# A nanobody against a DUF458 protein

A lysine sits on a helix of the DUF458 domain-containing protein from Bacillota, offering a binder both a charged tip and a long nonpolar stem. This protein is our target, and the binder is a nanobody (VHH).

Target sequence: MQFISPTDGCLSAEDTFQTIMDFVKEEENKYRLIVGTDSQPGFDEAVFVTAIVIYRVGRGGRYFYHKSSINFKAGMKQRIFYEVSRSLKVAGELTSLLASEEVLAENVELEVHIDVGENGPTNQIIKEVVGMVVGSGFEAYIKPDAYAASTVADKFTK

Starting nanobody: QVQLVESGGGLVQAGGSLRLSCAASGFTDDAHAVNWFRRAPGKEREFVAAIASSGGPTFYTDSVQGRFTISRDHAKNTVSLQMNSLRPEDTAVYYCAAVTEEGGKYYLYWGQGTRVTVSA

Computed backbone of the complex, before any changes:
């Protein structure tokens, strides 16, 4: 899996995670590490964009994204479940790697952002997708609090 | 008080079937979503299947799609997971979890788990 960074171009997953680790190590601060996936249906496939955002609280941040097209014939609810499953895979890899380097300690909070909200067609599956994220051991955020990663992902799905 | 009780686990040969049950009680309302998770030896807990509180929408992780079926019996307040064509990699402790909403916050309740062992 490869990610694209506006600053560094195309990176392997390993190099992406190393860049995030270096970003956290460069300055003592509190960090938010956010993972989210958004999608856009197409003719016979859907475009999925998974974004990783790392913010220094009170400063700026960086983002990385992976874009892929997948044969996808299920409806919107199934597509959102798949979005969440992709985010959880990336979040799990990030957590495992950062914990092995002791970088995820007290100063980095990992968040999984879910592109669902109480006002709209996705309200019927909120409990289910929140259950997936929290049950997997991550903090879950929904709209309107889930905006940073979905904003990046939405920019590159259209 | 909220309680979830899983049952139906056991030892089965590959290719066999088991039916897990999750009985829910102590909820202040009847509207709760149910998720099934599993934990294989030496691995983290992973999502398996979900069913909406209305009993309509379902979702399955890729590795079980087409083999497992989640269903809800509102009269008995139970959720079942029918597991067919079982494989050794399905060996795990299976947990049901219920998700409720109160005051704008979501709460997750767990059962104790039921062990499934699939022998080659």
């Amino acid at each position: 899996m490869q990610f694209i960074s506006p600053t560094d171009g195309c990176l392997s997953a390993e190099d992406t995670f190393q860049t995030i680790m270096d970003f956290v190590k460069e300055e003592e601060n509190k960090y938010r590490l956010i993972v989210g996936t958004d999608s856009q249906p197409g003719f016979d496939e859907a475009v999925f964009v998974t974004a990783i955002v790392i913010y220094r609280v009170g400063r700026g941040g960086r983002y990385f994204y992976h874009k892929s097209s997948i044969n996808f014939k299920a409806g919107m609810k199934q597509r959102i479940f798949y979005e969440v499953s992709r985010s959880l895979k990336v979040a799990g890899e990030l957590t495992s790697l950062l914990a092995s380097e002791e970088v995820l300690a007290e100063n980095v909070e990992l968040e999984v952002h879910i592109d669902v909200g109480e006002n709209g067609p996705t309200n019927q599956i909120i409990k289910e997708v929140v259950g997936m994220v929290v049950g997997s051991g991550f903090e879950a955020y929904i709209k309107p609090d889930a905006y940073a990663a979905s904003t990046v992902a939405d920019k590159f799905t259209k | 008080q909220v309680q979830l009780v899983e049952s139906g686990g056991g030892l089965v040969q590959a290719g066999g079937s088991l039916r897990l049950s999750c009985a829910a009680s102590g909820f202040t309302d009847d509207a709760h979503a149910v998720n099934w998770f599993r934990r294989a030896p030496g691995k983290e807990r992973e999502f398996v299947a979900a069913i909406a509180s209305s009993g309509g929408p379902t979702f399955y992780t890729d590795s079980v799609q087409g083999r497992f079926t989640i269903s809800r019996d509102h009269a008995k307040n139970t959720v079942s997971l029918q597991m067919n064509s079982l494989r050794p990699e399905d060996t795990a402790v299976y947990y049901c979890a219920a998700v409720t909403e109160e005051g704008g916050k979501y709460y997750l309740y767990w059962g104790q788990g039921t062990r499934v062992t699939v022998s080659a």

The lysine is target K127. Numbering runs sequentially along each chain and follows no antibody scheme. All structures and effects on binding here are computed, not measured, and reflect how a structure prediction model judges the interface.

Mutations are always in the binder. Each mutant is built on, and compared with, the best design so far, called the incumbent.

## CDR1 and CDR2 beside the target's lysines

Q: Is A31D+P57D predicted to weaken or strengthen binding?

A: It strengthens predicted binding greatly. In CDR1, D31 keeps alanine's backbone hydrogen bond to target K127 and adds a salt bridge to it. In CDR2, P57 only rests against target K77, whereas D57 also pairs with its charge. Placing acids beside lysines probably explains the gain, though neither mutation can be credited separately. Both carry forward in the new incumbent.

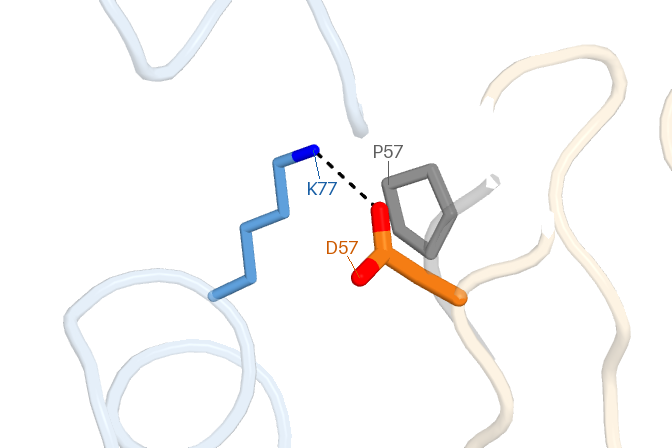
P57D beside target K77, with the old side chain gray, the new one orange and the target's residues blue. In every panel, a dashed line is a polar contact in that particular model; a bond that most other predictions lack is treated as absent in the text.

Q: Is modelled binding preserved, improved or reduced following A33D+L108W?

A: It is sharply reduced in the model. The incumbent's A33 in CDR1 lies against target K127 and E128, and its L108 in CDR3 against target V134. The mutant cannot be placed reliably, so its contacts are unknown. Aspartate may be repelled by target E128, or tryptophan may be too bulky.

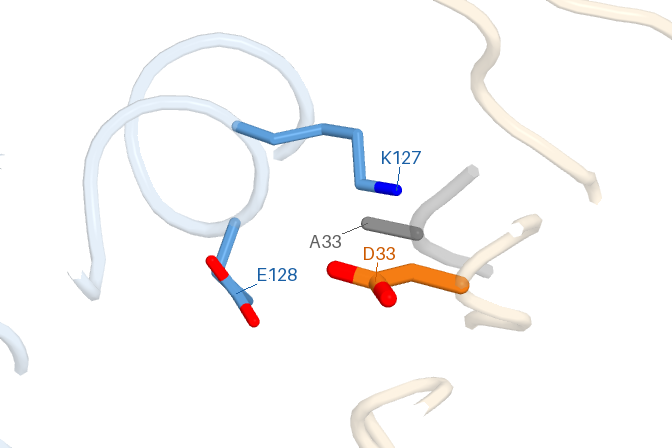
A33D with target K127 and E128.

Q: If A33N+D57K were the only difference from the incumbent, would predicted binding remain the same?

A: No, it would be expected to fall steeply. Again there is no trustworthy pose. D57K puts a positive charge where an acid paired with target K77, while A33N enlarges a small side chain lying against target K127 and E128. Repulsion and crowding are both plausible.

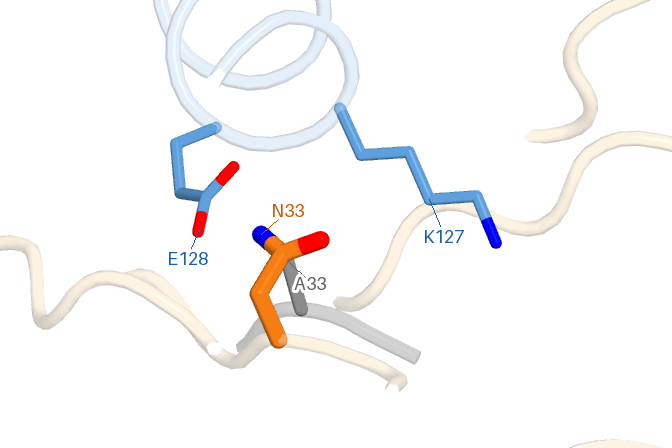
A33N with target K127 and E128.

## CDR2 and CDR3 across the helices

Q: Should F59T+V99Y weaken or strengthen binding in the model?

A: It weakens modelled binding. In CDR2, F59 touches target K77, Q78 and F81, while T59 touches target F81 and M132. In CDR3, Y99 keeps valine's contact with target K127 and extends to V130 and G131. Binder S53 and S54 gain hydrogen bonds, but D57 loses its salt bridge and Y106 leaves target V130. With so much rearranged, neither mutation can be singled out.

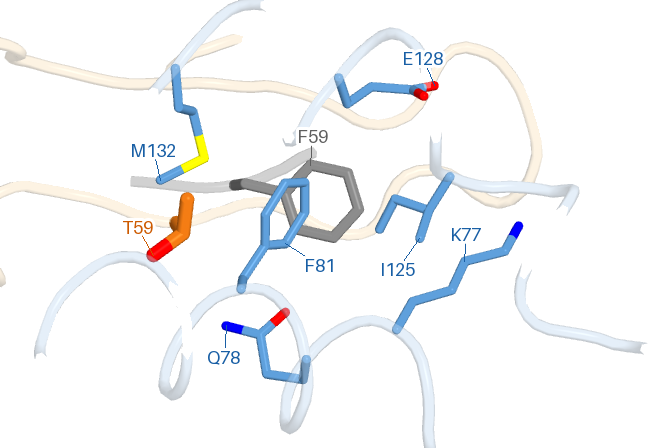
F59T among target K77, Q78, F81 and M132.

## CDR3 position 106

Q: Does Y106L leave predicted binding preserved, improved or reduced?

A: Predicted binding is much reduced. Tyrosine lies across target I126, K127 and V130, of which leucine reaches only V130. Binder D31 also loses its salt bridge to target K127. Being hydrophobic is apparently not enough to replace the ring on this patch.

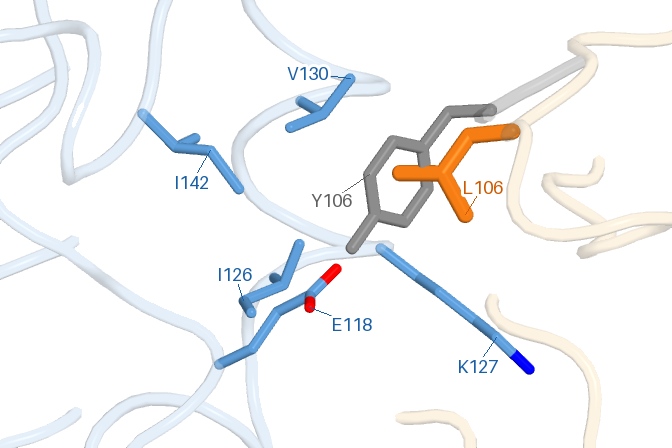
Y106L near target I126, K127 and V130.

Q: With Y106W as the only change, would computed binding stay the same?

A: No, computed binding would decrease. Tryptophan retains target I126 and V130 and reaches I142, but gives up K127. The larger ring still covers nonpolar surface, though it seems to fit less well than tyrosine along the lysine's stem.

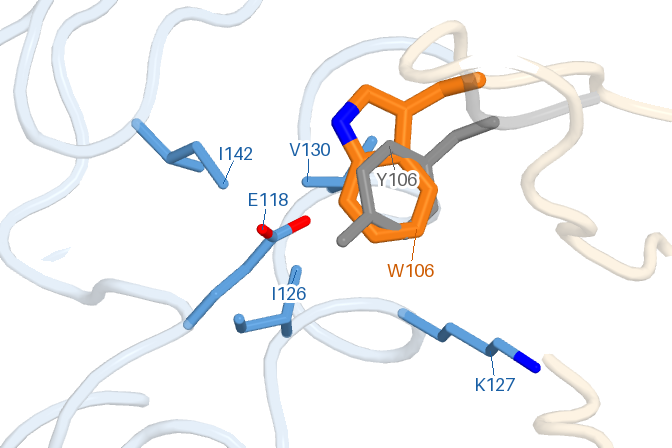
Y106W near target I126, K127, V130 and I142.

Q: Is Y106K expected to weaken or strengthen binding?

A: It is expected to weaken it. The new lysine forms a salt bridge with target E118 and still touches I126, but loses tyrosine's contacts with target K127 and V130. The charge pair probably repays only part of the lost packing.

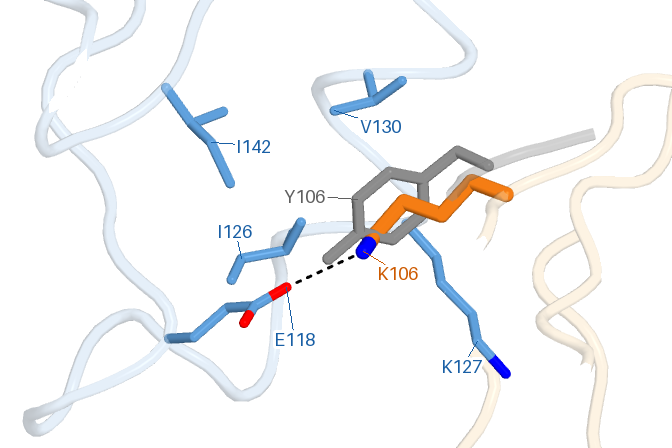
Y106K near target E118, I126, K127 and V130.

Q: After Y106E, is binding predicted to be preserved, improved or reduced?

A: The prediction is a large reduction. The model finds no dependable placement for this mutant. Glutamate removes the ring that covers target I126, K127 and V130, and brings a negative charge near target E118, which may be why it fares worse than lysine.

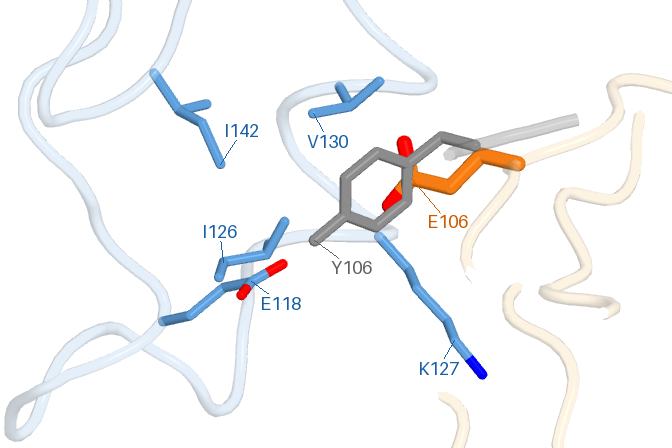
Y106E near target E118, I126, K127 and V130.

Q: If only Y106D set a mutant apart from the incumbent, would modelled binding be unchanged?

A: No, modelled binding would drop heavily. The pose is uncertain here too. Aspartate has glutamate's charge and even less reach toward the surface that tyrosine covers, so the two results suggest that acids suit this spot poorly, despite nearby target K127.

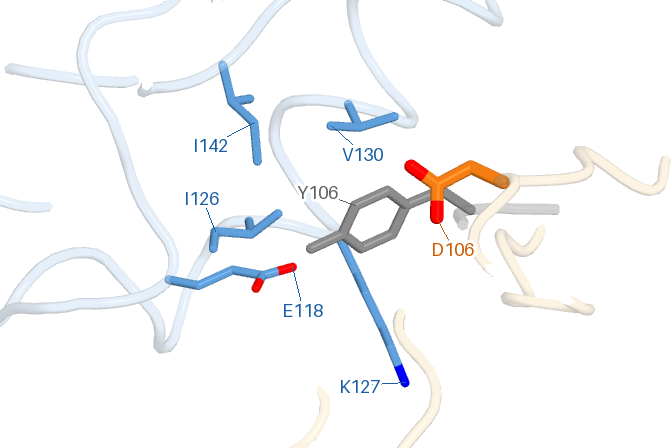
Y106D near target E118, I126, K127 and V130.

## Paired positions across the CDRs

Q: Does D57Y+Y106V weaken or strengthen predicted binding?

A: It weakens predicted binding. V106 holds on to target V130 but not I126 or K127. Y57 trades the salt bridge for hydrogen bonds to the backbone of target K77 and Q78, and lies against both as well as F81. These contacts might cushion the loss at 106, since the setback is milder than with Y106L, but neither mutation is tested alone.

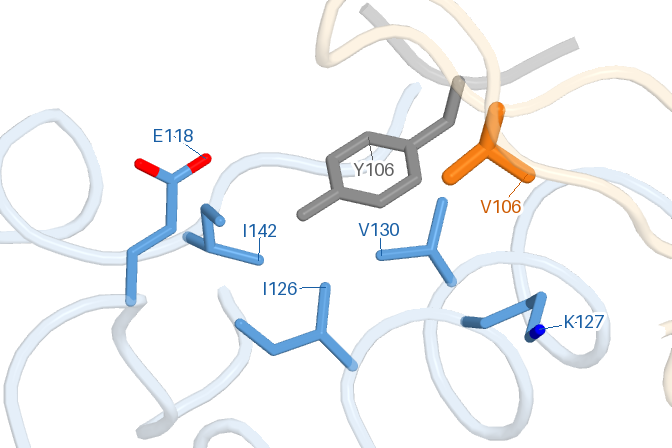
Y106V near target I126, K127 and V130.

Q: Is computed binding preserved, improved or reduced with F59Y+L108H?

A: Computed binding is reduced. Y59 meets target K77, Q78 and F81 just as phenylalanine does, and H108 meets target V134 as leucine does, so the contacts do not explain the result. Both mutations bring polar groups near nonpolar surface, which may carry a cost.

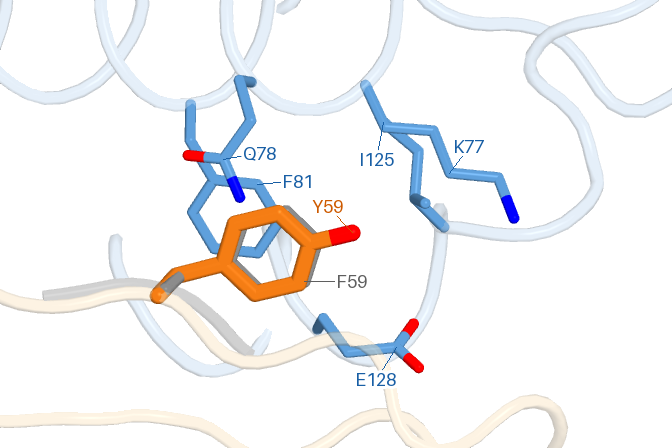
F59Y beside target K77, Q78 and F81.

Q: Were D31W+L108S the only difference, would binding be expected to hold steady?

A: No, it would be expected to decrease. W31 only grazes target K127, giving up aspartate's salt bridge and backbone hydrogen bond. S108 scarcely reaches target V134, where leucine makes a nonpolar contact. Binder V99 and Y106 also come away from target K127. Either mutation could be responsible.

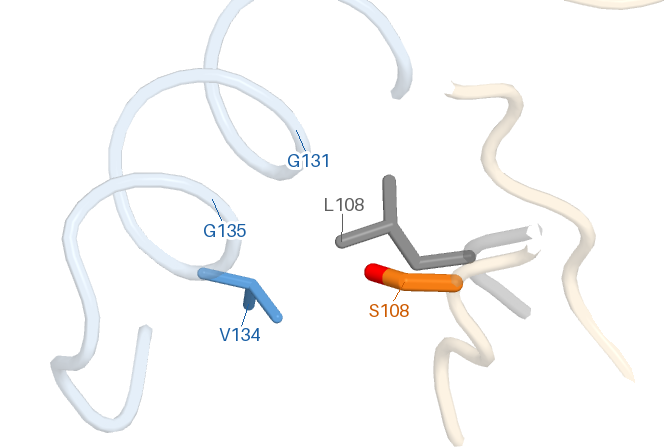
L108S beside target G131, V134 and G135.

## Around target E118 and K127

Q: In the model, does E101R+Y107R weaken or strengthen binding?

A: It strengthens modelled binding. In CDR3, E101 merely brushes target K127, and in the starting design it sits near the like charge of target E118. R101 forms a salt bridge with that glutamate, and binder L108 gains contact with target G131. Position 107 has no stable target contact before or after. The charge reversal is the likelier cause, although it is not isolated. Both mutations join the incumbent.

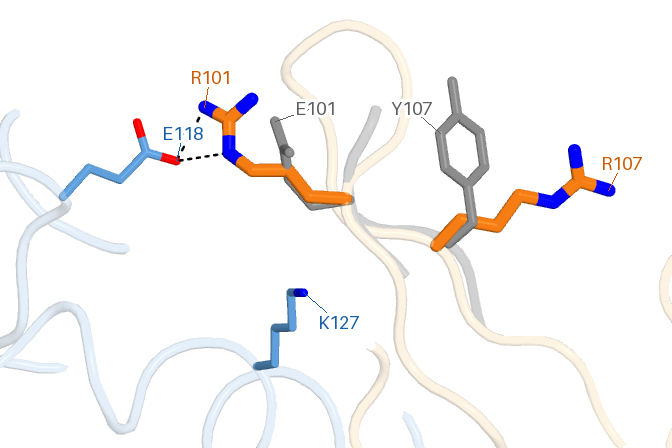
E101R+Y107R with target E118 and K127.

Q: Is predicted binding preserved, improved or reduced following D31W+A33K?

A: Predicted binding is severely reduced. D31 makes a backbone hydrogen bond to target K127, whereas W31 makes no lasting contact. K33 still touches target K127, but sets a positive charge beside it and loses alanine's contact with target E128. Lost hydrogen bonding and repulsion may both contribute.

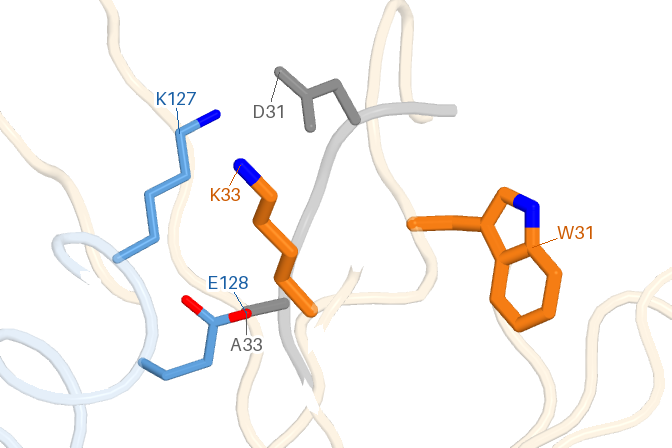
D31W+A33K with target K127 and E128.

## CDR2 position 59 and target F81

Q: If F59Y+Y106D were the sole difference from the incumbent, would computed binding remain the same?

A: No, computed binding would fall a long way. Y59 keeps target K77, Q78 and F81 but loses I125. D106 touches only target V130, forfeiting I126, K127 and the hydrogen bond that this incumbent's tyrosine makes to target E118. Y106D is the main suspect, given its large effect alone on the earlier incumbent.

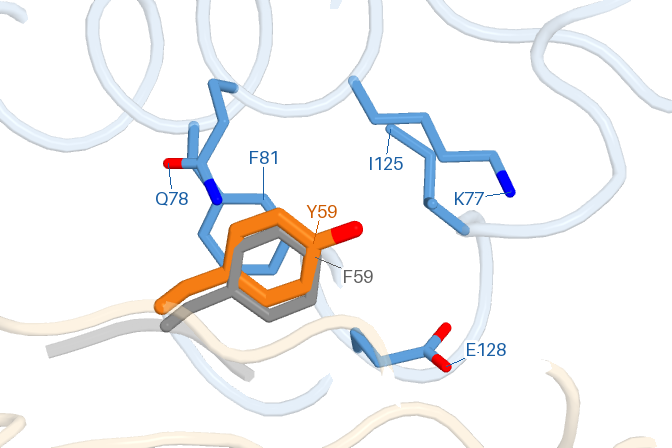
F59Y beside target K77, Q78, F81 and I125.

Q: Is F59V predicted to weaken or strengthen binding?

A: It is predicted to strengthen it. Valine gives up target K77, Q78 and I125, keeps F81 and gains M132. Nearby, binder F47 now reaches target L88, binder A50 reaches target M132, and binder A52 reaches target F81. The smaller side chain seems to let its neighbours settle onto nonpolar surface, outweighing the loss of D57's salt bridge. The similarly sized T59 also reaches target F81 and M132, but it is polar and comes paired with V99Y. F59V carries forward.

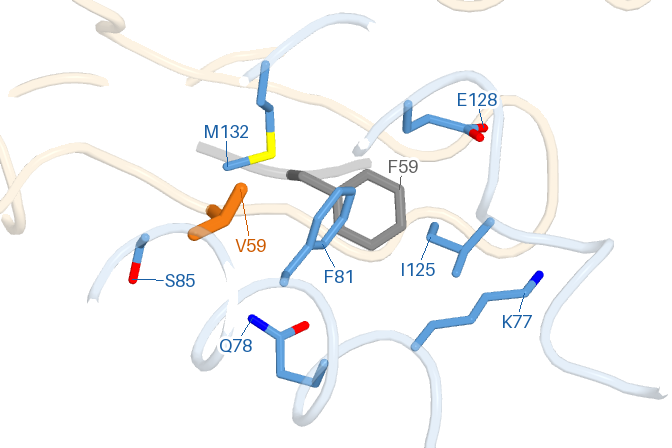
F59V among target K77, Q78, F81, I125 and M132.

Q: Does V59F+Y106S leave modelled binding preserved, improved or reduced?

A: Modelled binding is reduced. F59 returns to target K77 and Q78 and D57 regains its salt bridge, but the contacts just gained by binder F47, A50 and A52 disappear. S106 only skims target V130, losing tyrosine's packing and its hydrogen bond to target E118. V59F by itself undoes a favorable mutation, so serine's share of the decline is unclear.

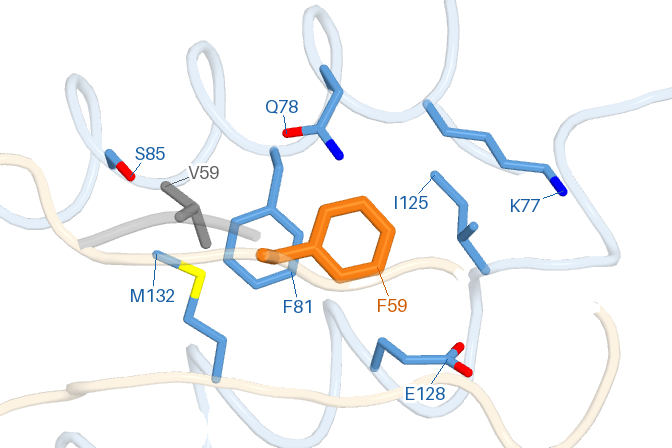
V59F among target K77, Q78, F81, E128 and M132.

## The whole interface

The best design overall carries A31D+P57D+F59V+E101R+Y107R. It is predicted to bind far better than the start, and its interface is modelled with confidence.

Final nanobody: QVQLVESGGGLVQAGGSLRLSCAASGFTDDDHAVNWFRRAPGKEREFVAAIASSGGDTVYTDSVQGRFTISRDHAKNTVSLQMNSLRPEDTAVYYCAAVTREGGKYRLYWGQGTRVTVSA

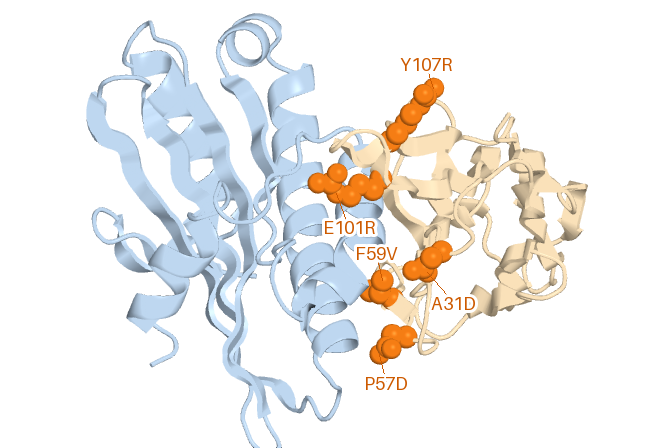
The final complex, with the target pale blue, the binder pale orange and the side chains that differ from the start as orange spheres.

## What this target wants from a binder

The predictions favor a nonpolar centre with matched charges around it. Binder F37, F47, A50, A52 and V59 cover the patch formed by target F81, L88, M132 and G135, while binder L108 and W110 meet target V134 and G135. At 59, compact valine is preferred to phenylalanine. At 106, tyrosine outranks every replacement tried alone, spanning target I126, K127 and V130 and hydrogen bonding to E118.

The favored charges are aspartates at 31 and 57, near target K127 and K77, and arginine at 101, opposite target E118, though all arrive in paired mutations. Individual salt bridges shift between models. In the final one, D31 keeps its backbone hydrogen bond and D57 its packing, while binder D29 pairs with target K127 and binder D62 with target R86 and K89.

The predictions argue most directly against acids or leucine at 106. On the weaker evidence of paired mutations, they also favor keeping alanine at 33, valine at 99 and leucine at 108, and avoiding tryptophan at 31 and lysine at 33 or 57, next to the target's own lysines.